Scientist: The target is a fasciclin domain-containing protein from Betaproteobacteria.

Target sequence: MSHWMKWIVAACTVTLLAACGGNDDDEPAAQPRNIVQTAQSDARFSILVEAVVAADLAGTLSAPGPFTVFAPTNDAFVALLAELGVTKEQLLADVPLLTKVLTYHVVPARVLKANVPVGTAIVSVEGGTFTVDAGLAITDQRARRASIVATDVLASNGVIHIVDKVILPAP

Starting nanobody, numbered sequentially along its chain: QLQLVESGGGLVQAGGSMRLSCAASGFTNPIIMGWHRQAPGKQRELVAKILATYKRYDDSVKGRFTISRDNTKNTVYLQMNSLKVEDTAVYYCAATGSDGPYRDEYWGQGTQVTVSS

In silico complex, binder last:
Amino acid sequence: MSHWMKWIVAACTVTLLAACGGNDDDEPAAQPRNIVQTAQSDARFSILVEAVVAADLAGTLSAPGPFTVFAPTNDAFVALLAELGVTKEQLLADVPLLTKVLTYHVVPARVLKANVPVGTAIVSVEGGTFTVDAGLAITDQRARRASIVATDVLASNGVIHIVDKVILPAP
Amino acid sequence: QLQLVESGGGLVQAGGSMRLSCAASGFTNPIIMGWHRQAPGKQRELVAKILATYKRYDDSVKGRFTISRDNTKNTVYLQMNSLKVEDTAVYYCAATGSDGPYRDEYWGQGTQVTVSS
């Protein structure tokens, strides 16, 4: 029992001396990422990140929260562009619509998968509601359906759930 | 236990300015704060809301009203400039807490703003 404790102490001492003595290790201690940083680190959300920046929501979603973000993938945004008949540039330039859609994907609470209120309206930052069924399908205010394809992606200021379709508030 | 108290309302001439304040007591960290108004015979409508740096205004007040908040005092402000007779209403402070998976909306008792011509 004390044998393995000697190895641990020696390793910690060597590590401390290396850090103090001009350690060339360029990997700092990992920091928890907030929702925005988490989305920026994953190439599947590059359009979402552009949209958040265009709507001036990056500072808001970096605040302490807690928030739950239902994050659409790039494929979900491409499908939305086809559905609306617009280009990405046209969508990103319509800041009022973009802000309305993005804030509809944000809930001002920590909603883990285990705490999703199946069949009960969830109120977004936008103010509109949506429901989630037991199969993790979202019904938006236009009766469109999206699937939650990954849950409980934790961030320092909340939770991300990945969705395969951009949900839309009432017209 | 949770309480919102509005202040700063009153009578003002058209073209004038007024600043409303709302102190939130008993809230730990209200996520969304805002202002609604209700004119006589009308439904209560959103005027402005604030979430961190995100601000939203009703179209009728854009460019004339500014919402701000002081998180150290849990206080939200509404600066109202270039006031019109149509801005006459009871103004209500609103806040949401961080409780549960649903937002709870809390309301103050309201403060009267009267804009005379």

All structures and binding outcomes here are computed predictions, not measurements.

The first step is Leu51→Tyr in the binder's CDR2. What happens?

Colleague: Predicted affinity decreases. Leu51 sits against the target's Thr60, Phe67 and Val125, whereas the tyrosine variant cannot be placed reliably. That largely nonpolar patch may not accommodate a bigger ring with a hydroxyl. The starting design remains the incumbent.

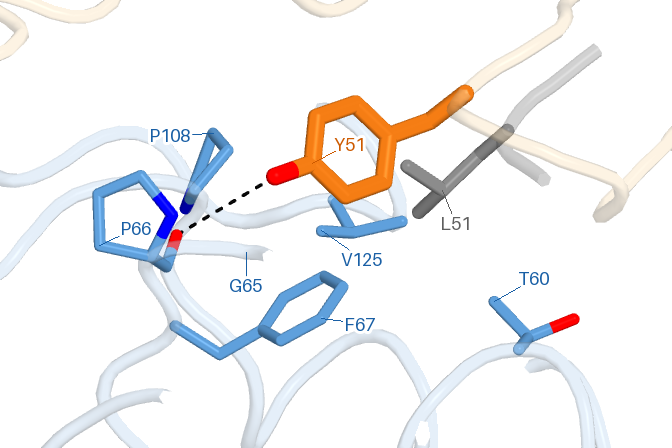
Leu51→Tyr, with the old side chain gray, the new one orange, and target residues including Thr60, Phe67 and Val125 blue. Only one of the repeated predictions is pictured each time, with dashes for its possible hydrogen bonds; some don't hold up in repeat predictions, and the text doesn't count them.

Scientist: What about Tyr54→Ile in CDR2 with Arg103→Met in CDR3?

Colleague: The pair ranks lower, and its binding geometry is uncertain. Tyr54 lies across the target's Leu57, Thr60, Thr99 and Thr103, while Arg103 only grazes target Val123. Isoleucine may cover that helical surface less well than a broad ring, though neither mutation is tested alone.

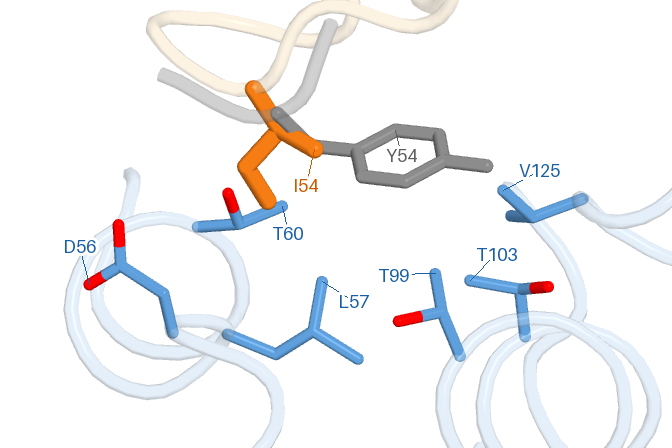
Tyr54→Ile, laid onto the earlier pose, near target Leu57, Thr60, Thr99 and Thr103.

Scientist: And Gly97→Leu in CDR3?

Colleague: Predicted affinity increases greatly, making this the incumbent. Either residue only brushes target Pro108, but the binder's Ile31 now reaches target Phe67, and its Ser98 meets target Pro66. Replacing flexible glycine may settle the loop into a better-fitting shape.

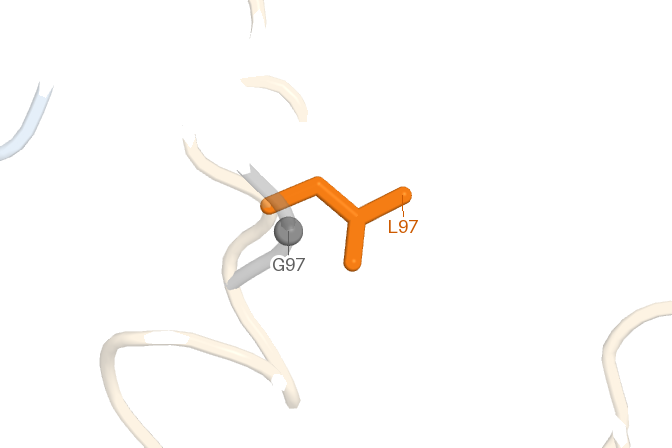
Gly97→Leu, with no target residue close enough to draw.

Scientist: With Leu97 in place, what does Asn29→Glu in CDR1 do?

Colleague: The modelled interaction gets stronger, and Glu29 is carried forward. The mutation adds a negative charge, but neither residue touches the target consistently, so contacts don't explain the gain.

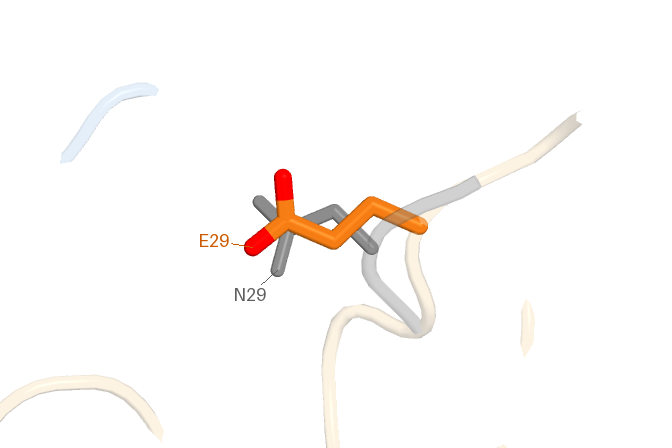
Asn29→Glu, with no target residue within drawing range.

Scientist: How does Ser98→Ala in CDR3 fare?

Colleague: It ranks about level, so Ser98 stays. Both residues rest against target Pro66, suggesting that this contact doesn't need the hydroxyl.

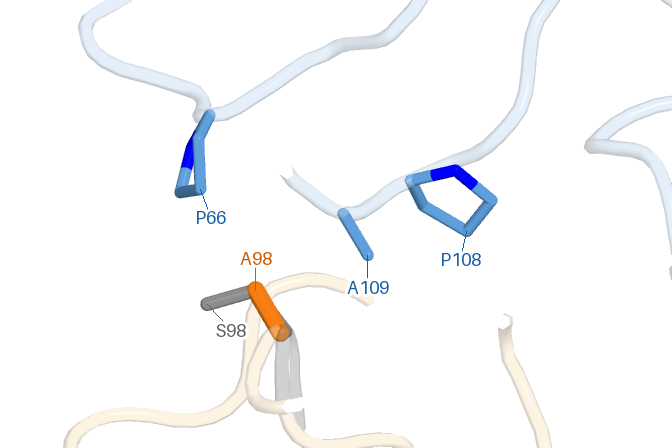
Ser98→Ala beside target Pro66, Pro108 and Ala109.

Scientist: The next step combines Ile31→Tyr in CDR1 with Tyr102→Val in CDR3. How does it compare?

Colleague: It is far less likely to bind, by the model. Ile31 fits against the target's Gly65, Phe67 and Pro108, and Tyr102 against its Pro117 and Thr120. Neither replacement holds a steady contact, and new packing by binder Pro30 on target Gly65 and Pro66 doesn't compensate. Tyrosine may be too bulky at position 31, but the two effects aren't separated.

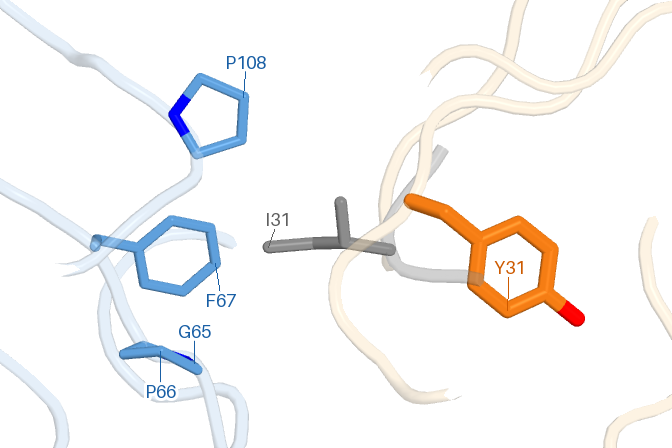
Ile31→Tyr with target Gly65, Pro66, Phe67 and Pro108.

Scientist: What about Pro101→Glu in CDR3?

Colleague: The modelled interaction gets weaker. Proline touches the target's Val111 and Pro117, while glutamate finds no lasting partner. A charge probably suits these nonpolar residues poorly, and the loop may also miss proline's stiffness.

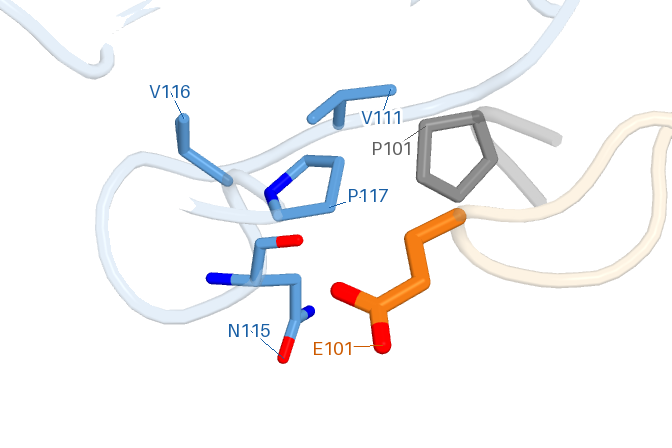
Pro101→Glu, with the old binder laid onto the new pose, near target Val111, Asn115 and Pro117.

Scientist: And Thr53→Asn in CDR2 together with Arg103→Pro in CDR3?

Colleague: That ranks higher, and both join the incumbent. Thr53 hydrogen-bonds to target Thr60; Asn53 does too, and also bonds to its backbone. Binder position 103 trades contact with target Val123 for Val107, Pro108 and Ala109, a nonpolar stretch that plausibly suits proline's ring. Some CDR2 contacts go, including Tyr54's backbone bond to target Thr60. Either mutation, or both, could supply the gain.

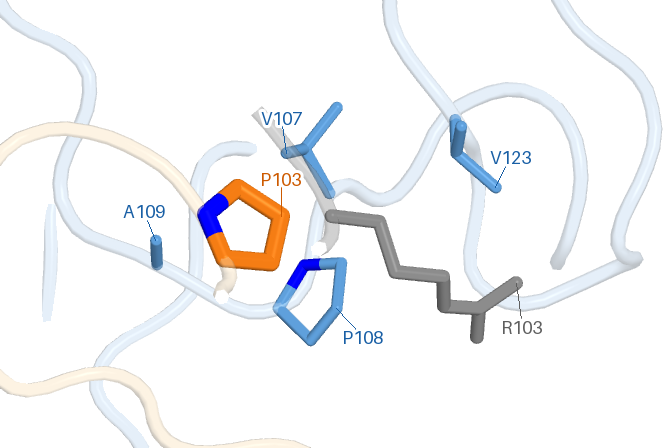
Arg103→Pro, with the old binder laid onto the new pose, near target Val107, Pro108, Ala109 and Val123.

Scientist: From there, what does Tyr102→Ser do in CDR3?

Colleague: Predicted affinity is essentially unchanged, and the incumbent stands. Tyr102 now lies against the target's Asn115 and Pro117 and hydrogen-bonds to the Asn115 backbone. Serine merely skims target Ala109, so those tyrosine contacts seem to contribute little.

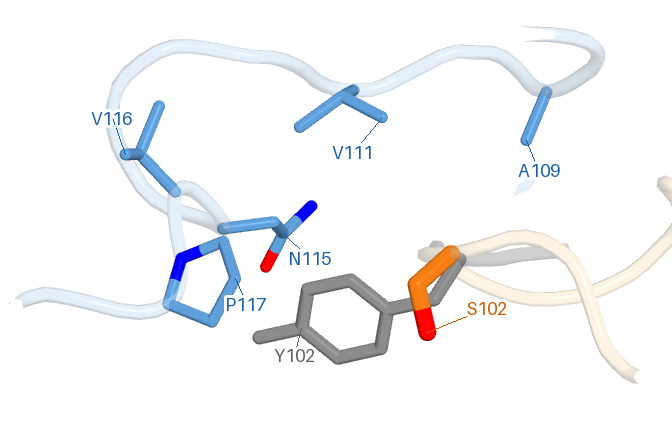
Tyr102→Ser near target Ala109, Asn115 and Pro117.

Scientist: What if Arg56→Lys in CDR2 accompanies Tyr102→Glu?

Colleague: Predicted affinity decreases. Lysine keeps arginine's salt bridge and backbone hydrogen bond with target Glu126, and avoids its close approach to the like-charged target Lys100. However, Glu102 has no stable contact, and binder Asn53 loses its bonds to target Thr60. Those losses may matter, but the cost can't be assigned to one mutation.

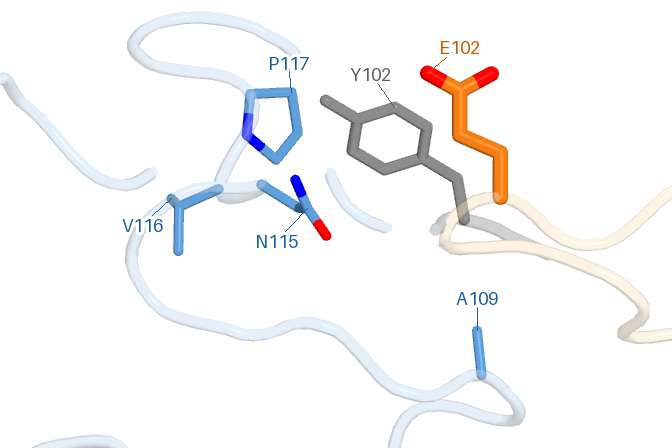
Tyr102→Glu near target Ala109, Asn115, Val116 and Pro117.

Scientist: How about Ile31→Ala in CDR1 with Ser98→Leu in CDR3?

Colleague: This ranks far lower, with no dependable bound arrangement. In the incumbent, Ile31 meets the target's Gly65, Phe67 and Pro108, and Ser98 its Pro66 and Ala109. Alanine could leave a hydrophobic gap, leucine could crowd the neighboring site, or both.

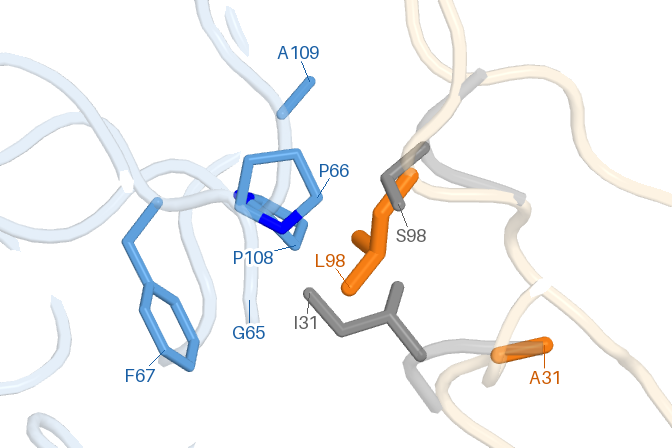
Ile31→Ala and Ser98→Leu, laid onto the earlier pose, near target Pro66, Phe67, Pro108 and Ala109.

Scientist: What comes of Lys49→Gln and Ala52→Met, both in CDR2?

Colleague: The modelled interaction gets much weaker. Lys49 donates a hydrogen bond to the backbone of target Val125, which the shorter, neutral glutamine hardly reaches. Methionine makes fuller contact with target Ala63 than alanine does, but binder Asn53 loses its bonds to target Thr60. The added packing apparently can't replace the lost polar contacts.

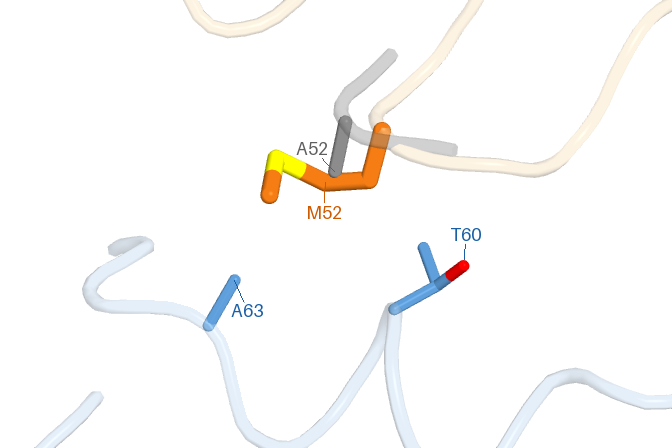
Ala52→Met beside target Thr60 and Ala63.

Scientist: And Leu97→Phe in CDR3?

Colleague: It is about as likely to bind, by the model, so Leu97 stays. Leucine's faint touch on target Pro108 disappears, and other contacts shift both ways. This fits the idea that position 97 acts through loop shape more than direct packing.

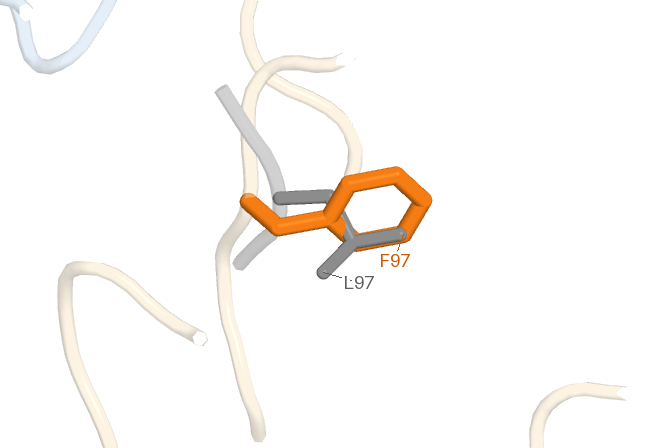
Leu97→Phe, with no target residue near enough to show.

Scientist: What does Lys49→Arg do in CDR2?

Colleague: It ranks lower. Arginine preserves the bond to target Val125's backbone, but binder Tyr54 loses contact with that valine, and Asn53 loses its bond to target Thr60's backbone. The larger charged group may disturb its neighbors.

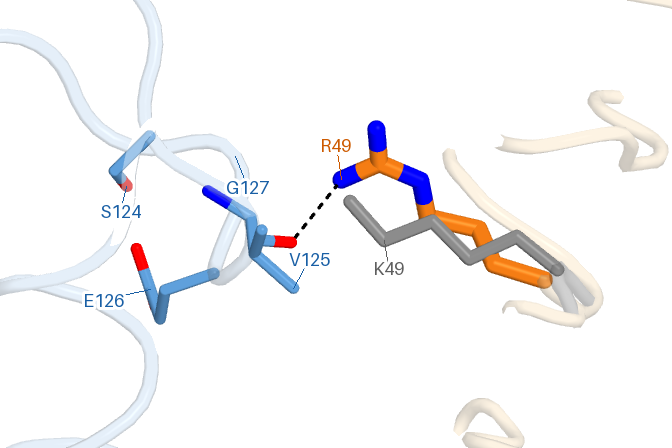
Lys49→Arg beside target Ser124, Val125, Glu126 and Gly127.

Scientist: How do Ile31→Val and Ile32→Leu fare in CDR1?

Colleague: Predicted affinity holds steady, and neither is adopted. Val31 retains the target's Gly65 and Pro108 but not Phe67, while Leu32 gives up isoleucine's contact with target Pro108. Modest aliphatic swaps appear tolerable here.

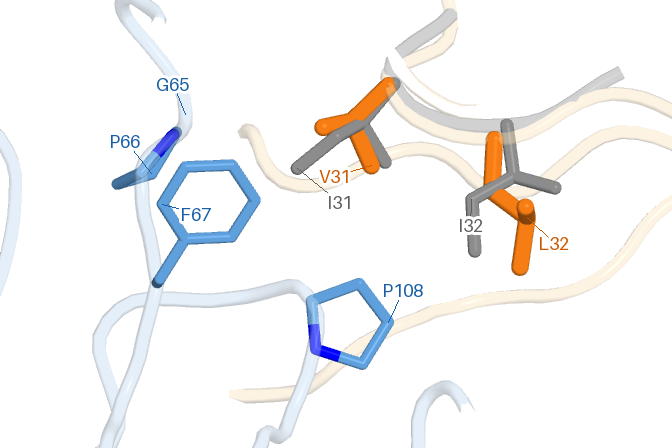
Ile31→Val and Ile32→Leu with target Gly65, Pro66, Phe67 and Pro108.

Scientist: What about Tyr102→Trp in CDR3?

Colleague: The ranking hardly moves, and tyrosine stays. Tryptophan keeps contact with target Pro117 but loses target Asn115, again suggesting that the hydrogen bond there is dispensable.

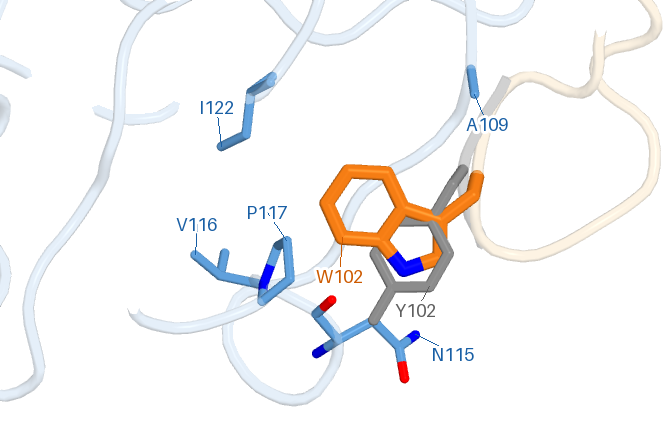
Tyr102→Trp near target Asn115, Pro117 and Ile122.

Scientist: And Tyr102→Arg?

Colleague: The modelled interaction is about as strong, leaving the incumbent in place. Tyrosine's contacts give way to glancing ones with the target's Ala109, Pro117 and Thr120. Since serine, tryptophan and arginine all match tyrosine, this position seems permissive.

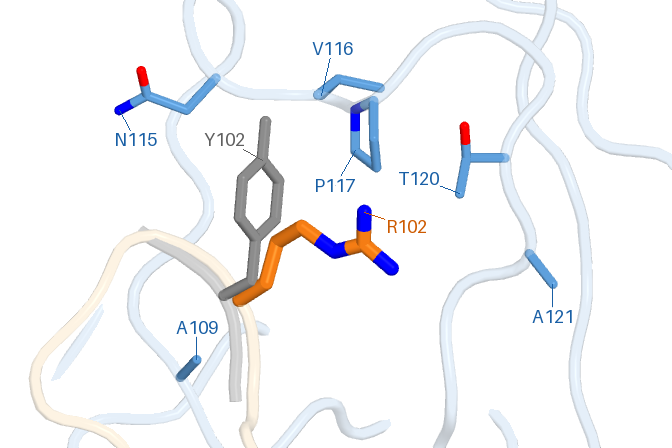
Tyr102→Arg near target Ala109, Pro117 and Thr120.

Scientist: Which design ranks highest overall?

Colleague: The one carrying Asn29→Glu, Thr53→Asn, Gly97→Leu and Arg103→Pro. It ranks far above the start, and its interface is predicted with confidence.

Its sequence: QLQLVESGGGLVQAGGSMRLSCAASGFTEPIIMGWHRQAPGKQRELVAKILANYKRYDDSVKGRFTISRDNTKNTVYLQMNSLKVEDTAVYYCAATLSDGPYPDEYWGQGTQVTVSS

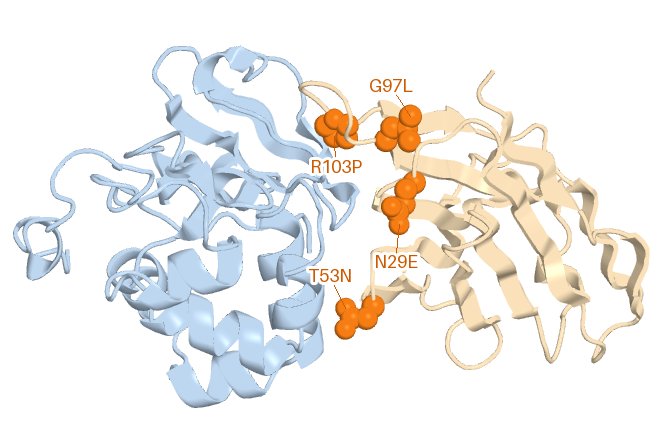
The whole final complex, with the target pale blue, the binder pale orange, and side chains that differ from the start as orange spheres.

Scientist: So what does this target want from a binder?

Colleague: The predictions favor compact nonpolar packing supported by hydrogen bonds. In CDR1, that means isoleucine or valine at 31, against target Gly65 and Pro108. In CDR2, they favor Leu51 on target Phe67 and Val125, with aromatic Tyr54 across target Leu57, Thr60 and Thr103. The binder's Lys49, Asn53 and Arg56 supply polar links to target Val125, Thr60 and Glu126, respectively.

In CDR3, they favor leucine or phenylalanine over glycine at 97, a small residue at 98, and prolines at 101 and 103, although Pro103 and Asn53 are supported only as a pair. Position 102 accepts varied side chains, and CDR1's Glu29 helps for reasons the contacts don't reveal.

The predictions argue against Tyr51, Glu101 and Arg49 individually. From paired mutations, they also suggest caution over large size changes at 31, bulk at 52 or 98, and losing Tyr54's ring or Lys49's hydrogen bond.